# Nanobody substitutions against a bacterial PqqD family protein

Target, a bacterial PqqD family protein: MKKSEVEKSKINLLDLIPVRNIKWEKKEDGLIILFKPKFEHAFFKKYVLPRLKKPYYKIKLDHVGSFTWELCDGSLRVKEVAKNLKDKFGEDVEPLYDRLALFLKSLEKTHLIFYKRQNK

Starting nanobody (VHH): EVQLVESGGGVVQPGRSLRLSCAASGFSISLYTMHWVRQAPGKGLEWIGNINYRGTTNYNPSLKSLVTISRDDSTNTLYLQMNSLRAEDTAIYYCARESSPFIEGGYLDYWGKGTLVTVSS

This is the structural model for those sequences.
């Protein structure tokens, strides 16, 4: 991927609005667990998944990931999520934008979030 | 494309020190938690330690006094320093990348091919 395409991709990401798209729960210590289904194909999800003893993978988020996940409620652009992360954690999250982008890309690729567009 | 290439292995005498390198390409190691793992002949994988994006290291308690993990962001290279080598340190040594930031105990999604260290008198 060319440098300019990477830079443009990061800019476009900042304007997107991440929305949680999977079952999750918050533990007593404040950390988030995501429950990713073992099957994504509609047939297997409908007919196979409910019959499994362990129908999901657990994904444990750390403190930064957990805080980020809770902000992904469809109300904030990625750039606003980043500002909240910087305000909460300071220098401990740097390099913030690159690391946040990697995290969100991983979540979107595996369908744990989706993006909605904001008009203007 | 993401690649990890270990080097620096070979035959060494007991008591000596050895530094292994892991050259990374296709991504910046400064953005990820990077791990060293080894596998002795006929044994399972043994976690050695890691280094996170801020340079903080964590080690397997049984190896803590014998190893040091470091990195050089300018060359995108991860290092494992091993001291006072013993016969039981004979193993294939792998570097590996943790799959995503912000995930606790994320899986290791890319591994090198490994470099063999043989400790023999």

The site combines a strand (target Ile59 to Leu61), the adjoining Asp62, and two helical stretches, one carrying Val64 and Gly65 and the other Arg99, Leu100, Leu102 and Phe103. The binder's CDR3 lies across these elements, while CDR1 and CDR2 meet target residues between Glu91 and Leu102. Numbering is sequential along each chain and follows no antibody scheme.

All structures and outcomes here are computed predictions, not laboratory measurements. Each variant is made from and compared with the reference, meaning the best design so far, initially the starting nanobody.

## 1. Threonine in place of Phe102

Binder Phe102, in CDR3, rests against target Val64, Gly65, Arg99, Leu100 and Phe103, and shares a backbone hydrogen bond with Asp62. With threonine here, the variant scores far below the reference. It has no reliable modelled pose, but a small polar side chain probably cannot fill the space the ring occupies between the helices.

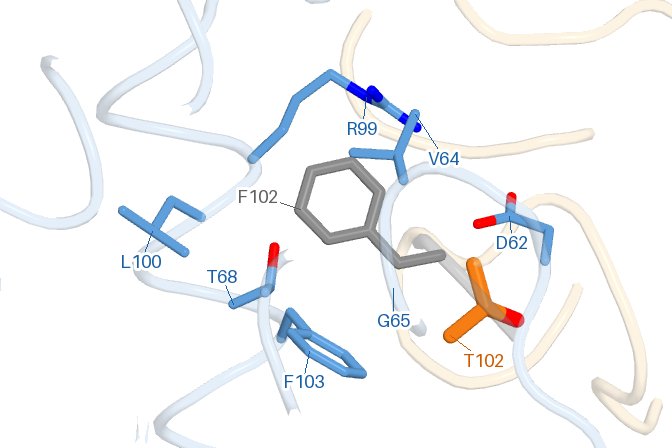
Threonine (orange) in place of binder Phe102 (gray), laid onto the reference pose, with target residues including Val64, Arg99 and Phe103 in blue. Each close-up shows one of several predicted models, with close polar atoms joined by dashes; the description keeps to bonds found in a majority of the models.

## 2. Leucine in place of Ser100

Binder Ser100, in CDR3, only grazes target Leu102, Phe103 and Ser106. The leucine variant ranks worse. Its placement is uncertain, so no contacts explain the loss; leucine's branched shape may fit this spot poorly.

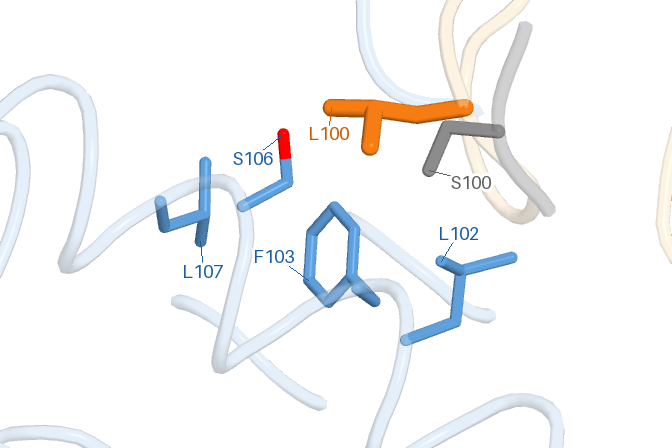
Leucine in place of binder Ser100, with target Leu102, Phe103, Ser106 and Leu107.

## 3. Leucine in place of Arg54, phenylalanine in place of Ile103, glutamine in place of Glu104

Binder Arg54, in CDR2, forms a salt bridge with target Asp92 and a hydrogen bond to the Glu91 backbone. In CDR3, Ile103 touches target Ile59 and Phe103, while Glu104 lies against target Lys60 and Asp62 and pairs with the Lys60 backbone.

Together the substitutions score below the reference, and no dependable pose emerges. Losing the salt bridge is a plausible cost, but the three effects cannot be separated.

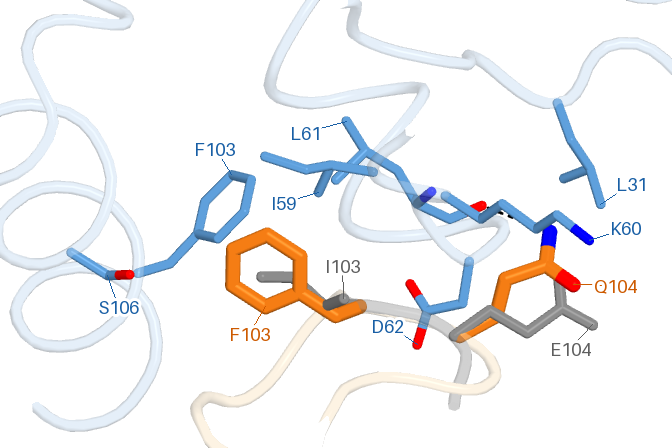
Phenylalanine and glutamine in place of binder Ile103 and Glu104, with target residues including Ile59, Lys60, Asp62 and Phe103.

## 4. Glutamine in place of Pro101, asparagine in place of Phe102, glycine in place of Glu104

In CDR3, Pro101 leans on target Arg99 and Leu102, the Phe102 ring sits between the helices, and Glu104 runs along the target strand. This variant ranks far worse and cannot be placed with confidence. Removing the ring could be enough, given variant 1, although trading away a rigid proline and adding a flexible glycine may also loosen the loop.

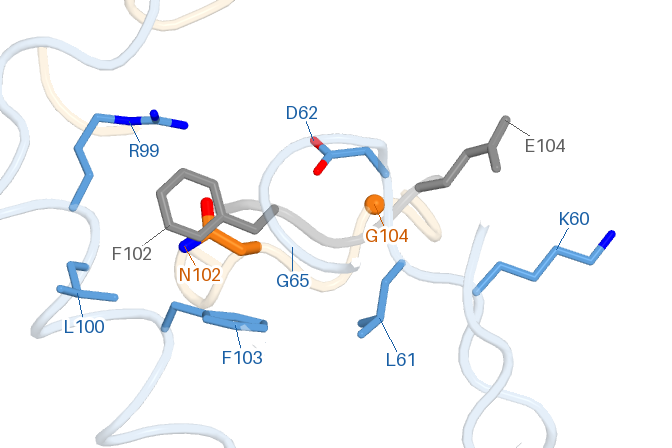
Asparagine and glycine in place of binder Phe102 and Glu104, laid onto the reference pose near target Lys60, Asp62, Arg99 and Phe103.

## 5. Aspartate in place of Tyr53

Binder Tyr53, in CDR2, lies against target Arg99 and hydrogen-bonds to the backbone of Asp92. Aspartate scores below the reference, leaving the pose unresolved. Although it could in principle pair with Arg99, it is probably too short to replace tyrosine's contacts, and it brings negative charge toward target Asp92 and Glu94.

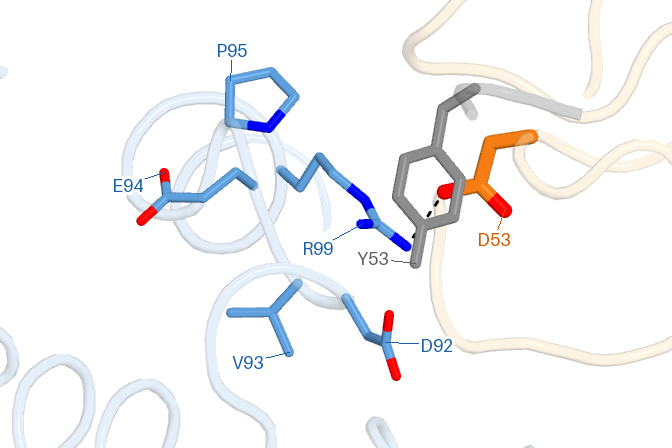
Aspartate in place of binder Tyr53, with target Asp92, Val93, Glu94, Pro95 and Arg99.

## 6. Leucine in place of Ile103

Binder Ile103 makes nonpolar contact with target Ile59 and Phe103. The leucine variant ranks better and becomes the reference.

Leu103 brushes target Ile59, Lys60, Leu61, Asp62 and Phe103, all lightly, so the contacts do not explain the gain. Moving the side chain's branch one carbon away from the backbone may let CDR3 settle more comfortably.

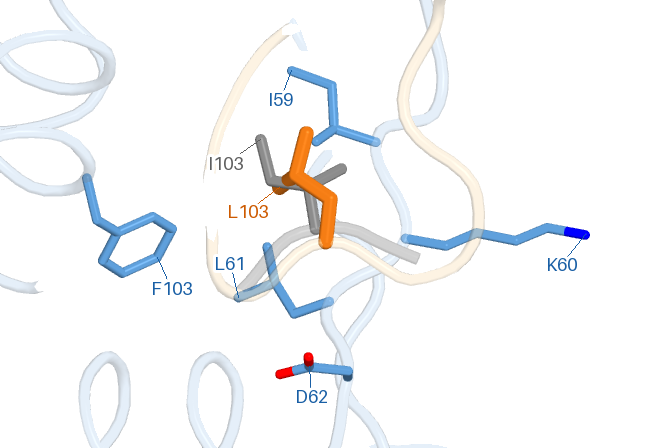
Leucine in place of binder Ile103, with target Ile59 through Asp62 and Phe103.

## 7. Lysine in place of Leu31

Binder Leu31, in CDR1, touches target Pro95, Asp98 and Leu102, and its backbone hydrogen-bonds to Arg99. Lysine scores far below the reference. No trustworthy pose is available, but a positive charge beside target Arg99 and the loss of compact nonpolar packing may outweigh any attraction to Asp98.

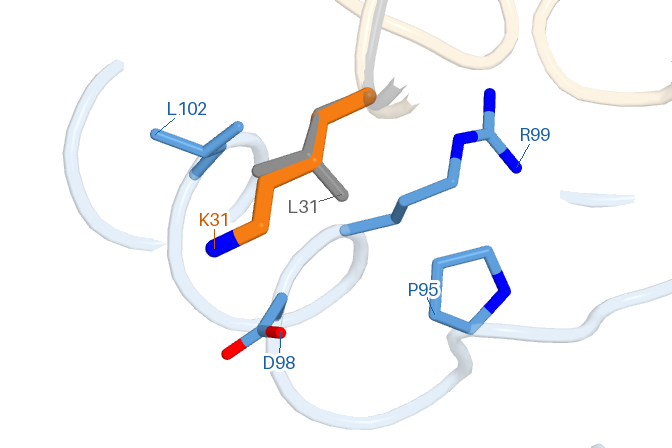
Lysine in place of binder Leu31, laid onto the reference pose, with target Pro95, Asp98, Arg99 and Leu102.

## 8. Tyrosine in place of Phe102

This substitution adds a hydroxyl to the binder ring that contacts target Val64, Gly65, Arg99, Leu100 and Phe103. The variant scores above the reference, so Tyr102 is carried forward with Leu103.

Tyrosine keeps the same packing partners and the backbone bond to target Asp62. Its hydroxyl may find a polar partner: a later model shows a hydrogen bond to the backbone of target Leu100, though that bond is not established at this step.

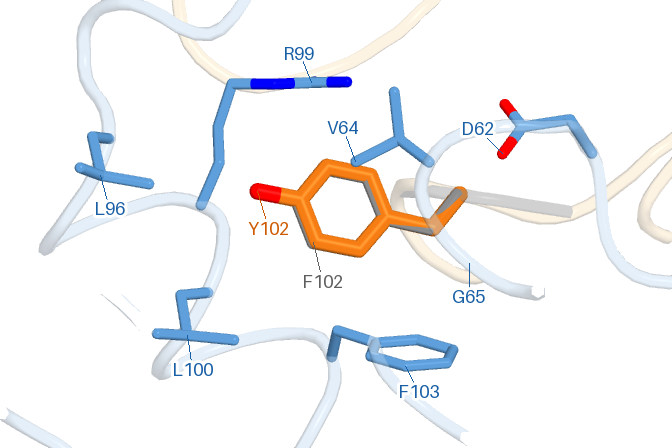
Tyrosine in place of binder Phe102, with target residues including Asp62, Val64, Arg99, Leu100 and Phe103.

## 9. Arginine in place of Ser30

Binder Ser30, in CDR1, has no consistent contact with the target. With arginine the design ranks about level with the reference, and serine stays. Arg30 only skims target Pro95, which suggests a peripheral position where a long, charged side chain adds little and costs little.

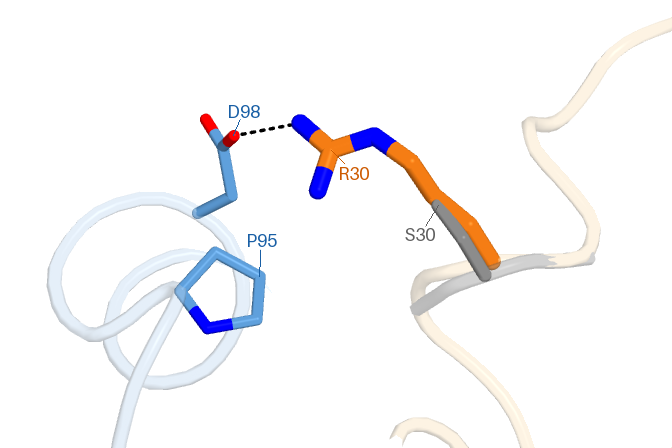
Arginine in place of binder Ser30, with target Pro95 and Asp98.

## 10. Tyrosine in place of Leu103

Binder Leu103 sits lightly against target Ile59 through Asp62 and Phe103. Tyrosine ranks worse here.

The new ring nevertheless presses against target Ile59, Leu61 and Phe103 and hydrogen-bonds to Ser106. These contacts do not account for the decline. Accommodating the larger ring may disturb the rest of the loop, and closer contact at one residue need not improve the whole interface.

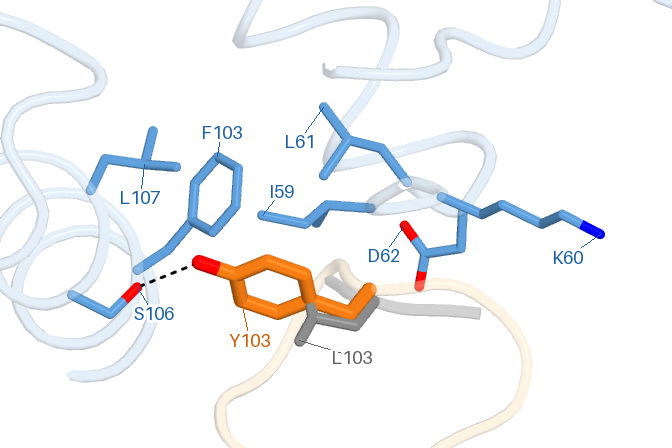
Tyrosine in place of binder Leu103, with target residues including Ile59, Leu61, Phe103 and Ser106.

## 11. Isoleucine in place of Tyr32, phenylalanine in place of Ser100, alanine in place of Glu104

Binder Tyr32, in CDR1, rests on target Leu102, and binder Ser100 just reaches the same helix. Binder Glu104 touches target Lys60 and Asp62, with a backbone bond to Lys60. The combination scores above the reference, and all three substitutions are carried forward.

Phe100 spans a largely nonpolar patch formed by target Ile59, Leu61, Phe103, Ser106 and Leu107. Ile32 still meets target Leu102. Ala104 retains the backbone bond and lies against target Lys60, Leu61 and Asp62. Elsewhere, binder Pro101 gains contact with target Phe103, and binder Tyr107 with target Ile59, while binder Leu31 trades packing against target Pro95 and Leu102 for Arg99.

Covering the patch, removing a negative charge near target Asp62 and shrinking binder residue 32 could each help. This variant alone cannot divide the credit.

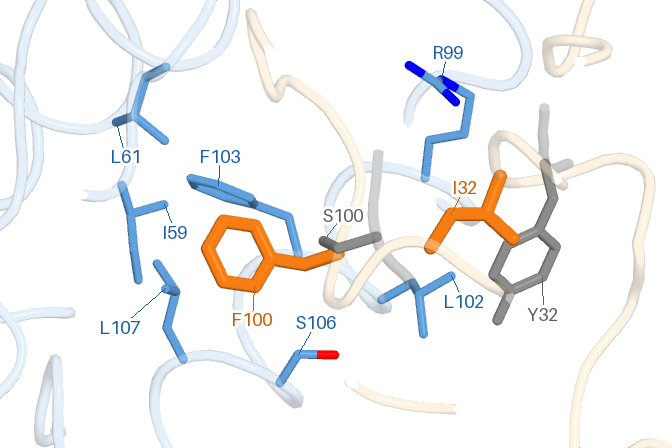
Phenylalanine and isoleucine in place of binder Ser100 and Tyr32, with target residues including Ile59, Leu61, Leu102, Phe103 and Leu107.

## 12. Tyrosine in place of Ile32

Binder Ile32 contacts target Leu102, and this substitution restores the starting residue while keeping Phe100 and Ala104. The result ranks far worse.

Tyr32 also touches target Leu102, but CDR3 suffers. Phe100 loses target Ile59, Pro101 loses target Phe103, and Tyr102 loses its hydrogen bond to the target Leu100 backbone. Isoleucine therefore matters in this background, probably because its smaller side chain leaves room for CDR3 to seat.

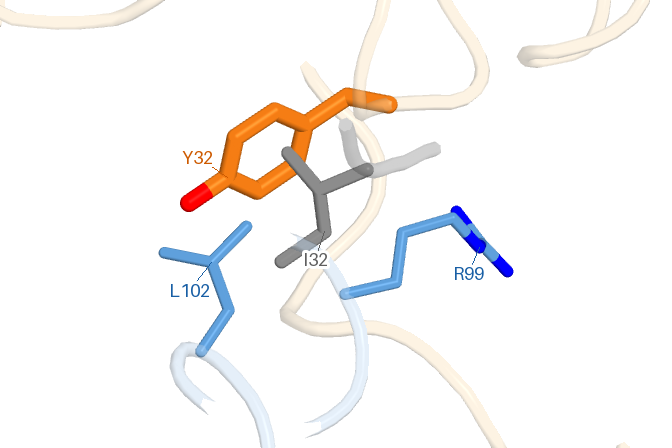
Tyrosine in place of binder Ile32, with target Arg99 and Leu102.

## 13. Tryptophan in place of Phe100

Binder Phe100 covers target Ile59, Leu61, Phe103, Ser106 and Leu107. With tryptophan, the variant scores far below the reference. Trp100 keeps most of those partners and reaches target Leu112, but gives up Leu61. The larger ring system probably sits differently on the patch, suggesting that shape matters more than nonpolar bulk.

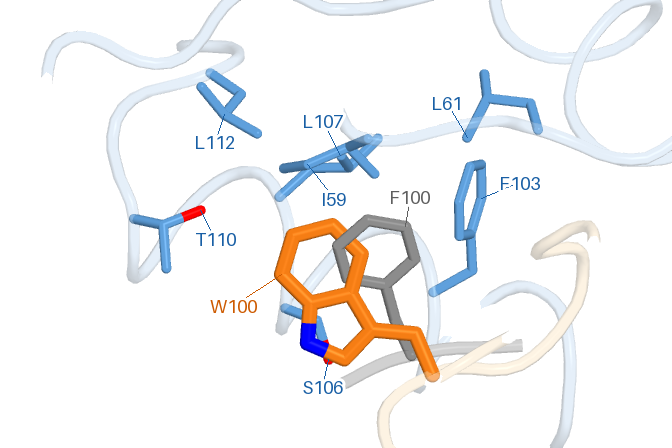
Tryptophan in place of binder Phe100, with target residues including Ile59, Leu61, Phe103, Leu107 and Leu112.

## 14. Glycine in place of Tyr102

Binder Tyr102 packs between the target helices and hydrogen-bonds to the backbones of target Asp62 and Leu100. The glycine variant ranks far worse and yields no reliable pose. As with threonine, the likely cause is the space left by the missing ring, perhaps compounded by a more flexible backbone.

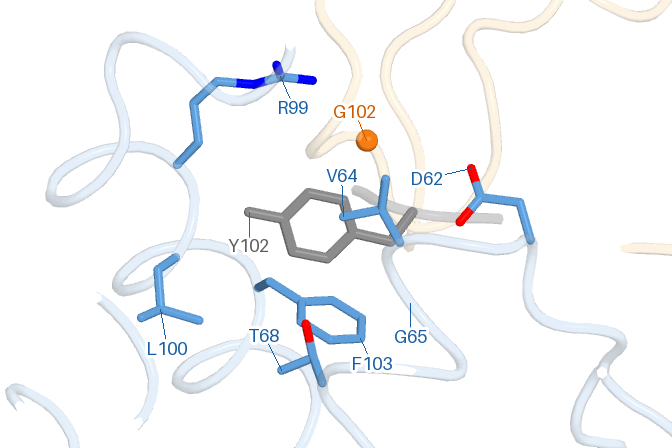
Glycine in place of binder Tyr102, with target residues including Asp62, Val64, Arg99, Leu100 and Phe103.

## 15. Methionine in place of Pro101

Binder Pro101 nestles against target Arg99, Leu102 and Phe103. Methionine scores far below the reference, and its placement is uncertain. Since methionine is also nonpolar, proline's value probably lies in its compact ring and restricted backbone, which may orient the aromatic residues on either side.

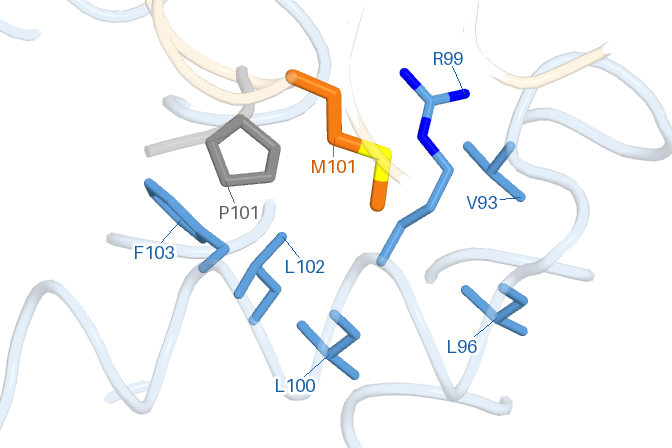
Methionine in place of binder Pro101, with target residues including Arg99, Leu102 and Phe103.

## The resulting design

Variant 11 is the best overall, ranking far better than the starting nanobody and giving a confidently predicted interface. It differs from the start by Ile32, Phe100, Tyr102, Leu103 and Ala104.

Final sequence: EVQLVESGGGVVQPGRSLRLSCAASGFSISLITMHWVRQAPGKGLEWIGNINYRGTTNYNPSLKSLVTISRDDSTNTLYLQMNSLRAEDTAIYYCARESFPYLAGGYLDYWGKGTLVTVSS

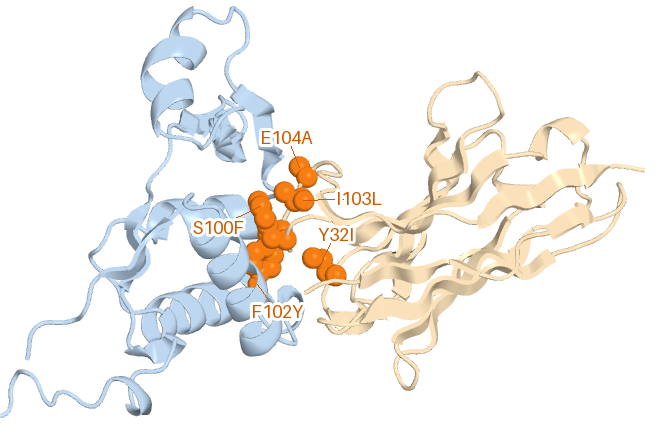
The whole final complex, with the target in pale blue, the binder in pale orange and side chains that differ from the start as orange spheres.

## What this target wants from a binder

The predictions favor an interface carried by binder residues 100 to 102 of CDR3. Phenylalanine at 100 covers the nonpolar patch around target Leu61 and Phe103, although its gain over serine is never isolated. Proline at 101 sits against the helix. Position 102 calls for an aromatic ring between the helices, with tyrosine preferred to phenylalanine.

Beside this core, leucine is favored at binder position 103 over isoleucine or tyrosine. Position 104 bonds to target Lys60 through its backbone, for which alanine suffices. In the other loops, the predictions favor nonpolar Leu31, isoleucine at 32 alongside this CDR3, and Tyr53 against target Arg99, while position 30 accepts serine or arginine.

The predictions argue against a small residue at binder position 102, methionine at 101, lysine at 31 and aspartate at 53. Added bulk is no dependable route to stronger predicted binding: leucine or tryptophan at 100, tyrosine at 103 and a return to tyrosine at 32 all rank worse than the smaller residues they replace.